# Reshaping a minibinder against ZapB

A lone phenylalanine, the target's only aromatic residue, sits near one end of a helical binding site rich in leucine and bordered by charged side chains. The target is the cell division protein ZapB from Rhodospirillales, and the binder was a four-helix protein of 90 residues.

Target sequence: MDRAFERLEGALSRLEKAVQVRGTTAAAGDGGDTAALRAENARLQTVTEEVKGRLDGAIGRLEKVLEG

Starting binder: SEEEEILSKLSKAANKHGGEISDKAAEAIISVGINIIEHIENLPPKKAKSFSDAVDILEKLAKKAKSKKAKKELLKHLKRLKKIIDILSN

A model of the two together, with the target as the first chain:
């Protein structure tokens, strides 16, 4: 339980800081147009899909626990 | 959309459960919250609003926590997340 709250606190703090800092990193397009930047943008899009999958899994686990 | 499916799944789970939730369920709520945060970090700020209802559902479940400590801490963190979503949505 305490470790779970520490993780949640860390995630919230990170998100709060990102909201306060207006300039989110614009890695794609910053400094010019290169194959490395395009590959990095593709990896970021892949991360987005993985996070969607993890969220669905977390909700499924919550459902199972609530069912008993 | 995927966001609507996530909300529907979460809402169905919450509506089927009417009793107190265990510490194990509270940990699962924390896990859902962390993954919502990570999702929001990877979305345009205006799309964060789609998770406001999901956080409301988590808060309703958290109010049913058996442990007073888990309830207090969980609600505190969820309210912080809700405030961030409101800021991002404006």
């Amino acid at each position: 339980m305490d470790r779970a709250f520490e993780r949640l606190e860390g995630a919230l703090s990170r998100l709060e800081k990102a909201v306060q800092v207006r300039g989110t990193t614009a890695a794609a397009g910053d400094g010019g147009d290169t194959a490395a930047l395009r590959a990095e943008n593709a990896r970021l899009q892949t991360v987005t899909e993985e996070v969607k999958g993890r969220l669905d899994g977390a909700i499924g686990r919550l459902e199972k626990v609530l069912e008993g | 959309s995927e966001e609507e499916e996530i909300l529907s799944k979460l809402s169905k789970a919450a509506n089927k459960h009417g009793g107190e939730i265990s510490d194990k369920a509270a940990e699962a709520i924390i896990s859902v919250g962390i993954n919502i945060i990570e999702h929001i970090e990877n979305l345009p700020p205006k799309k964060a609003k789609s998770f406001s209802d999901a956080v409301d559902i988590l808060e309703k479940l958290a109010k049913k926590a058996k442990s007073k400590k888990a309830k207090k801490e969980l609600l505190k963190h969820l309210k912080r997340l809700k405030k961030i979503i409101d800021i991002l949505s404006n």

Every structure, and every judgment of whether binding rose, fell or held, came from computation rather than measurement. Each design was built on the current lead and compared with it.

## Lysine in place of Glu27

The predicted effect on affinity of lysine in place of Glu27 was negligible. In the binder's second helix, the glutamate had hydrogen-bonded to the backbone of target Met1. Lysine lost that bond but still lay against Met1, suggesting the bond contributed little. The starting binder remained the current lead.

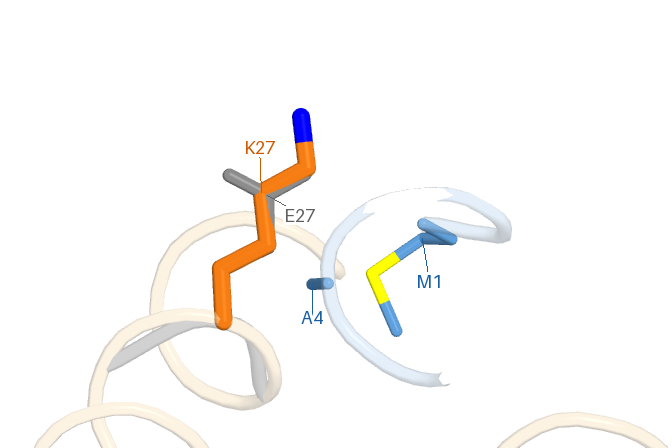
Lysine in place of Glu27 near target Met1 and Ala4, with the old side chain gray, the new one orange and target residues blue. The close-ups each come from a single predicted structure, whose polar contacts are dashed; the description keeps to bonds found in a majority of the models.

## Tyrosine in place of Glu2

With tyrosine installed in place of Glu2, the binder was predicted to be superior. At the start of the first helix, glutamate had only rested against target Lys52. Tyrosine spread across Lys52, Leu55 and Asp56, hydrogen-bonding to Asp56 and the Lys52 backbone. A ring tipped with a hydroxyl probably suited this partly greasy, partly polar patch. This design became the current lead.

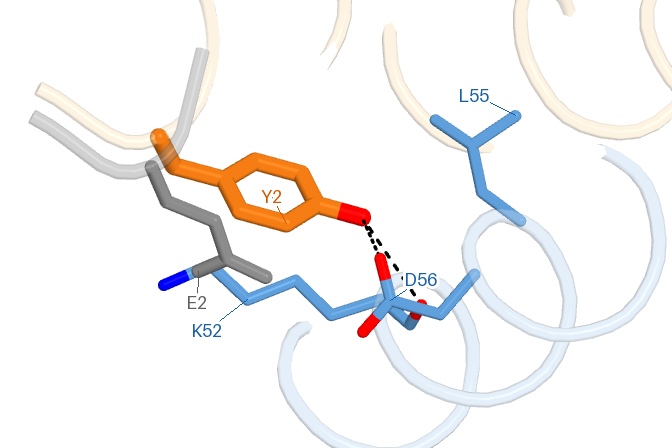
Tyrosine in place of Glu2, with target Lys52, Leu55 and Asp56.

## Aspartate in place of Glu73

Scoring aspartate in place of Glu73 suggested unchanged binding. The shorter acid, in the fourth helix, kept both the charge and the contact with target Phe5. It was not adopted.

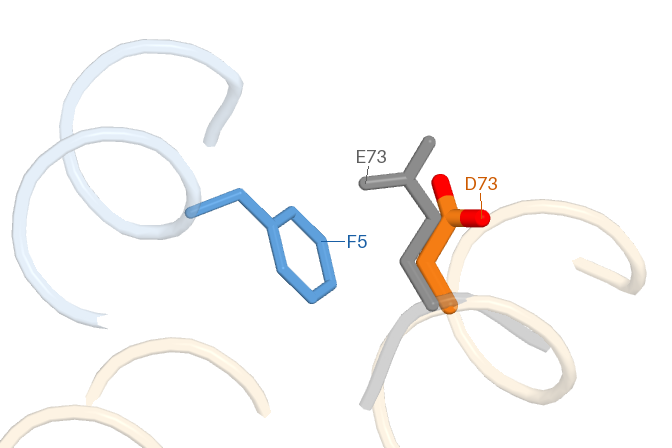
Aspartate in place of Glu73, beside target Phe5.

## Valine, isoleucine and leucine in place of Ile6, Val32 and His39

With valine in place of Ile6, isoleucine in place of Val32 and leucine in place of His39, the binder was expected to bind more tightly. Val6 kept target Ile59 but gave up Leu55, which Ile32 now reached alongside Ala58, Ile59 and Leu62. Leu39 added target Thr48 to the histidine's contact with Val51. Fuller nonpolar packing along the second helix may explain the gain, though no mutation was isolated. All three entered the current lead.

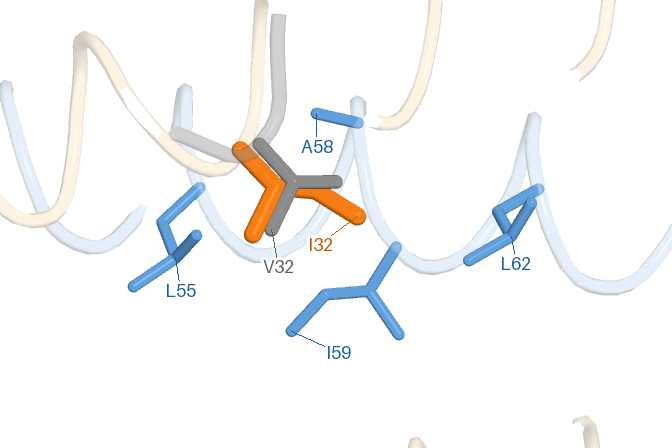
Isoleucine in place of Val32, with target Leu55, Ala58, Ile59 and Leu62.

## Methionine, lysine and valine in place of Leu10, Ala13 and Ile87

Modelled binding after placing methionine at Leu10, lysine at Ala13 and valine at Ile87 was weaker. Met10 still met target Ile59, Lys13 gained a salt bridge to Glu67, and position 87 still only grazed Val19. Elsewhere, binder Ile29 lost target Leu62 and binder Tyr2 stopped packing against Asp56. Disturbed packing may have outweighed the new charge pair, and the design was dropped.

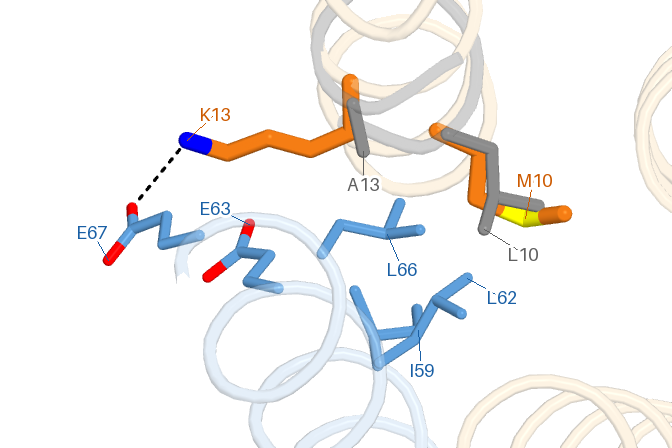
Lysine and methionine in place of Ala13 and Leu10, with target Ile59, Leu62, Glu63, Leu66 and Glu67.

## Glycine, methionine, serine and phenylalanine in place of Lys16, Glu38, Ala70 and Leu88

The variant with glycine in place of Lys16, methionine of Glu38, serine of Ala70 and phenylalanine of Leu88 received a computed verdict of detrimental. Met38 kept target Val51 but lost the salt bridge to Arg54, which also lost its hydrogen bond to binder Asn35. Phe88 added target Arg22, while positions 16 and 70 made little or no contact. Leaving Arg54 unpaired, or loosening the first helix with glycine, could explain the decline. None was kept.

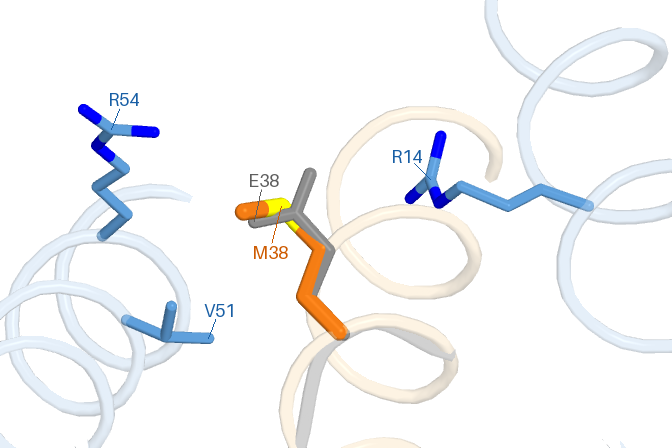
Methionine in place of Glu38, with target Arg14, Val51 and Arg54.

## Glutamine in place of His17

Glutamine in place of His17 had essentially no predicted effect on affinity. Both side chains lay against target Leu66 from the loop after the first helix, so the ring seemed dispensable. The current lead stood.

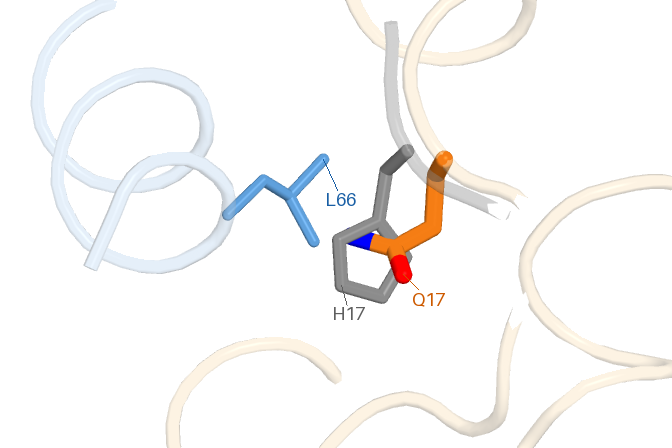
Glutamine in place of His17, beside target Leu66.

## Lysine in place of Ile84

With lysine installed in place of Ile84, the model indicated an inferior binder. From the fourth helix, isoleucine had covered target Leu15 and Glu16. Lysine touched only Glu16 and formed no salt bridge, so nonpolar packing was apparently lost without compensation. Ile84 stayed.

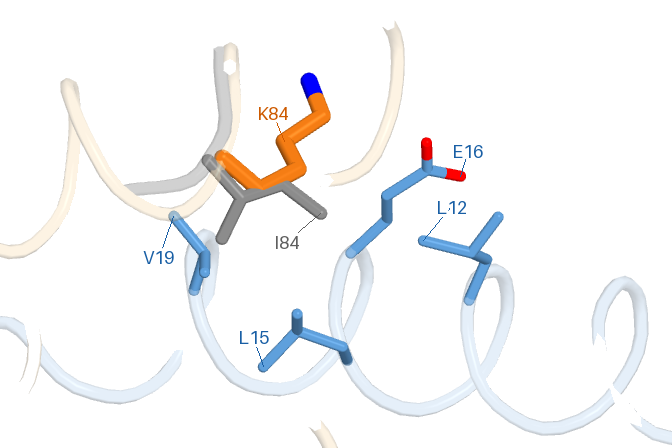
Lysine in place of Ile84, with target Leu12, Leu15, Glu16 and Val19.

## Isoleucine, glutamine, valine and glutamate in place of Ala13, His17, Ala26 and Ser31

Scoring isoleucine in place of Ala13, glutamine of His17, valine of Ala26 and glutamate of Ser31 suggested better binding. The three small residues had scarcely reached the target. Now Ile13 met target Leu62 and Glu63, Val26 rested on Met1, and Glu31 formed a salt bridge with Arg7. Gln17 stayed on Leu66 and had been neutral alone, so the gain probably came from some combination of the others. All four joined the current lead.

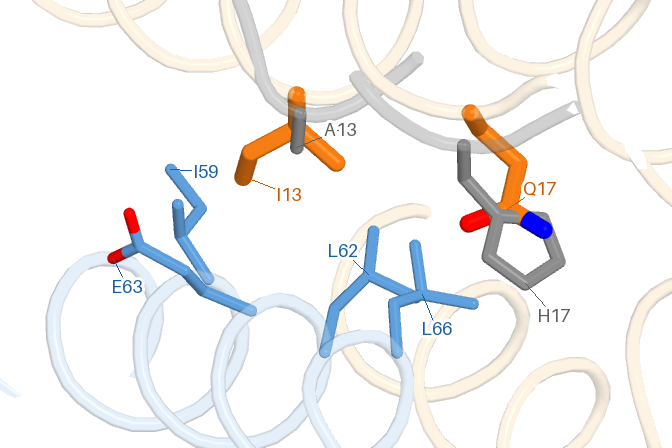
Isoleucine and glutamine in place of Ala13 and His17, with target Ile59, Leu62, Glu63 and Leu66.

## Phenylalanine in place of Ile29

With phenylalanine in place of Ile29, the binder was expected to bind less tightly. Isoleucine had packed against target Leu62 from the second helix, whereas the ring only brushed it, and binder Leu10 lost target Ile59. The larger, flatter side chain probably fitted poorly, and it was discarded.

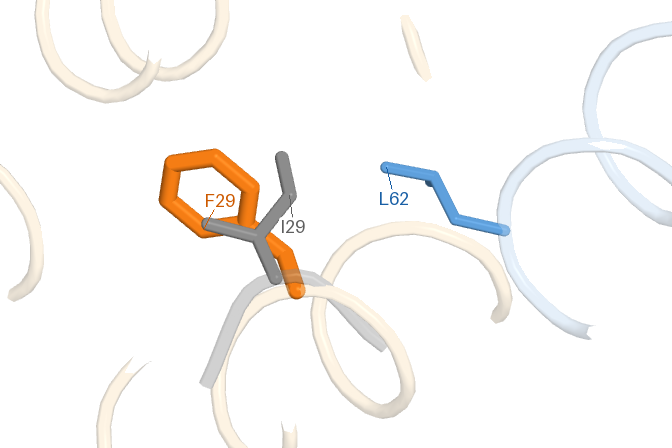
Phenylalanine in place of Ile29, beside target Leu62.

## Arginine, serine and tyrosine in place of Lys9, Pro44 and Ala70

Predicted binding after placing arginine at Lys9, serine at Pro44 and tyrosine at Ala70 was about the same. Arg9 kept target Ile59 and added a salt bridge to Asp56, Tyr70 reached Met1 and Phe5, and position 44 still had no lasting contact. Binder Asp23 and Leu39 lost target Met1 and Thr48 respectively, perhaps cancelling those gains. The current lead was unchanged.

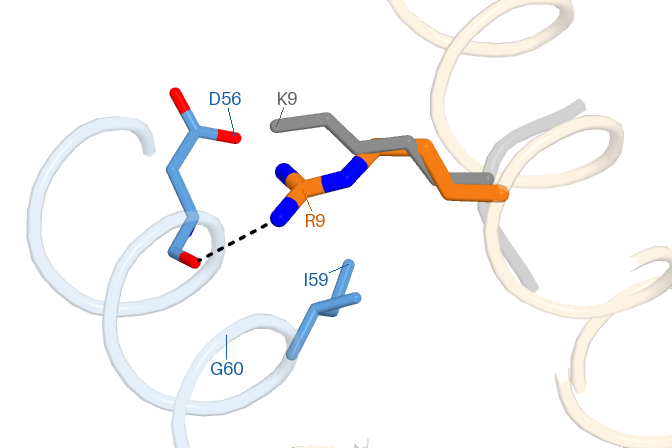
Arginine in place of Lys9, with target Asp56, Ile59 and Gly60.

## Phenylalanine, serine and arginine in place of Lys16, Glu38 and Leu88

For phenylalanine in place of Lys16, serine of Glu38 and arginine of Leu88, the computed verdict was detrimental. Phe16 found no stable partner, and Arg88 stayed on target Val19. Ser38 touched Val51 but lost the salt bridge to Arg54. That loss echoed the methionine variant, but both designs also changed positions 16 and 88, leaving the cause uncertain. Nothing was carried forward.

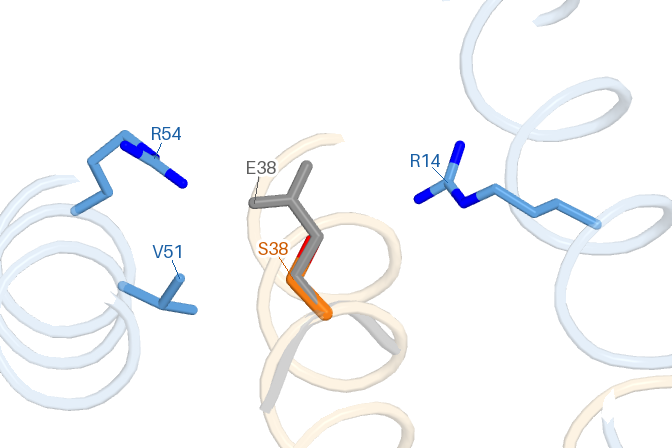
Serine in place of Glu38, with target Arg14, Val51 and Arg54.

## Lysine in place of Glu27, revisited

On the updated lead, the expected effect on affinity of lysine in place of Glu27 was again negligible. Contact with target Met1 survived without the backbone hydrogen bond. Glu27 stayed.

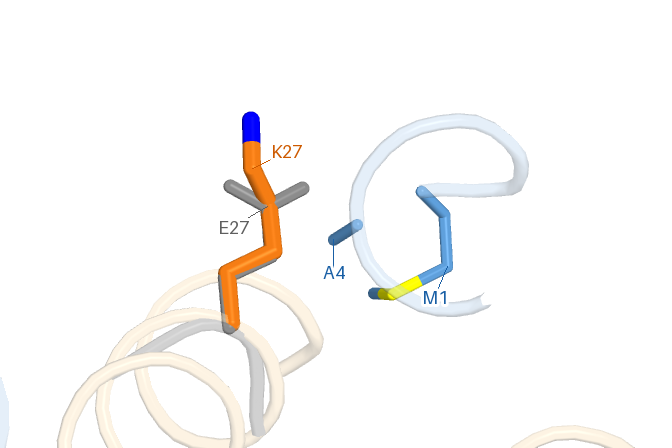
Lysine in place of Glu27, with target Met1 and Ala4.

## Tryptophan in place of Asn35

With tryptophan installed in place of Asn35, the binder was predicted to be equivalent. This second-helix position still touched target Val51, Arg54 and Leu55 but lost its hydrogen bond to Arg54. Binder Glu31 switched from target Arg7 to Arg61, and binder Glu38 from Arg54 to Arg14, suggesting these salt bridges could rearrange at little cost. Asn35 was retained.

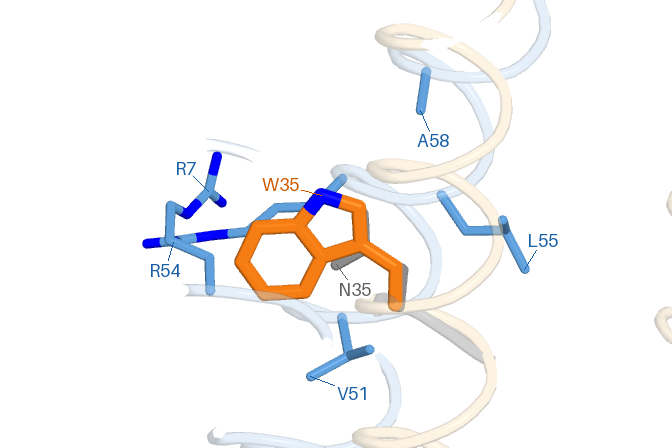
Tryptophan in place of Asn35, with target Arg7, Val51, Arg54, Leu55 and Ala58.

## Asparagine, methionine, leucine and tyrosine in place of Ile13, Ser22, Glu27 and Ile32

Scoring asparagine in place of Ile13, methionine of Ser22, leucine of Glu27 and tyrosine of Ile32 suggested far poorer binding. The complex could not be modelled reliably, so the new contacts were unknown. Both isoleucines had packed against target Leu62, making a polar residue at 13 and a bulky ring at 32 plausible but unproven causes. The design was set aside.

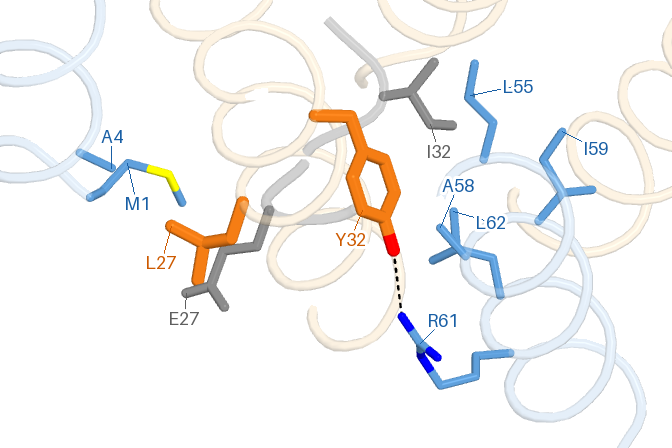
Tyrosine and leucine in place of Ile32 and Glu27, with target Met1, Ala4, Leu55, Ala58, Ile59, Arg61 and Leu62.

## Lysine, tyrosine and leucine in place of Glu27, Ala70 and Ile84

With lysine in place of Glu27, tyrosine of Ala70 and leucine of Ile84, the binder was expected to bind about as tightly. Lys27 again lost the hydrogen bond to target Met1, and Tyr70 again reached Met1 and Phe5. Unlike lysine at that position, Leu84 kept target Leu15, and it added Val19, consistent with a preference for nonpolar side chains. The current lead held.

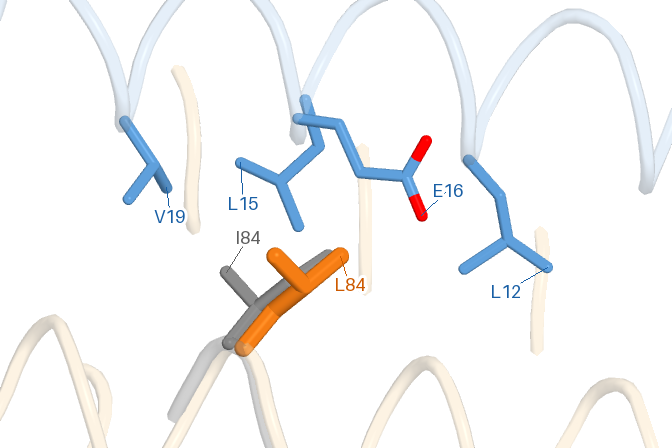
Leucine in place of Ile84, with target Leu12, Leu15, Glu16 and Val19.

## Aspartate, alanine and isoleucine in place of Tyr2, Val26 and Leu39

Computed binding after placing aspartate at Tyr2, alanine at Val26 and isoleucine at Leu39 was much weaker. Asp2 formed a salt bridge with target Lys52 but lost the tyrosine's hydrogen bonds and its packing on Leu55 and Asp56. Ala26 hardly reached Met1, and Ile39 traded Thr48 for Leu55. Because tyrosine had helped alone, its removal probably contributed. These mutations were rejected.

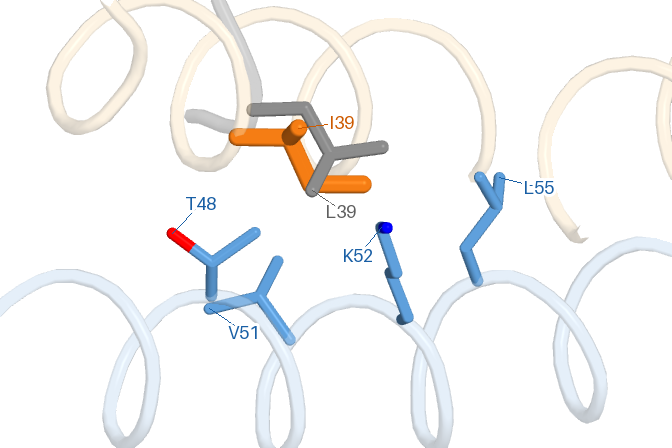
Isoleucine in place of Leu39, with target Thr48, Val51, Lys52 and Leu55.

## The resulting binder and the target's preferences

The best design carried Tyr2, Val6, Ile13, Gln17, Val26, Glu31, Ile32 and Leu39. It was predicted to bind far better than the starting binder, with a confidently modelled interface.

Final binder: SYEEEVLSKLSKIANKQGGEISDKAVEAIIEIGINIIELIENLPPKKAKSFSDAVDILEKLAKKAKSKKAKKELLKHLKRLKKIIDILSN

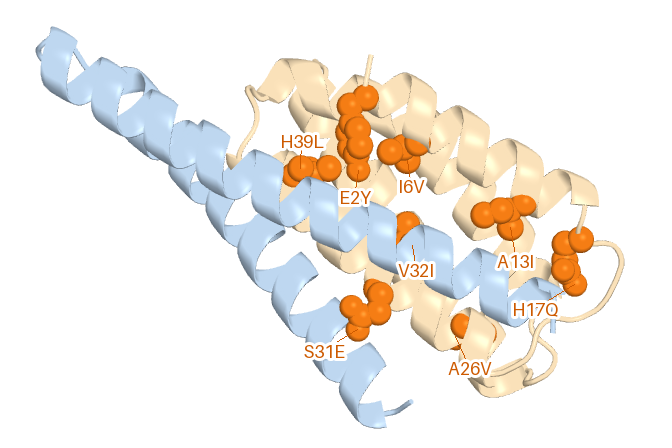
The final complex, with the target pale blue, the binder pale orange and the side chains that differ from the start as orange spheres.

The predictions favored aliphatic side chains against the target's two nonpolar stripes. Binder positions 6, 10, 13, 29, 32, 36 and 39 covered the stripe from Val51 to Leu62, while 30, 34, 37, 81 and 84 covered the one from Phe5 to Leu15, though several of these were never varied. At the margin, the predictions favored tyrosine at binder position 2, the only mutation shown to help alone. Glutamates at 31 and 38 faced target arginines, with support only from combined mutations.

The predictions argued against phenylalanine at binder position 29 and lysine at 84 and, less certainly, against polar residues at 13, tyrosine at 32 or aspartate at 2. Positions 17, 27, 35 and 73 tolerated the replacements tried. Overall, well-fitted packing was favored more consistently than an added salt bridge.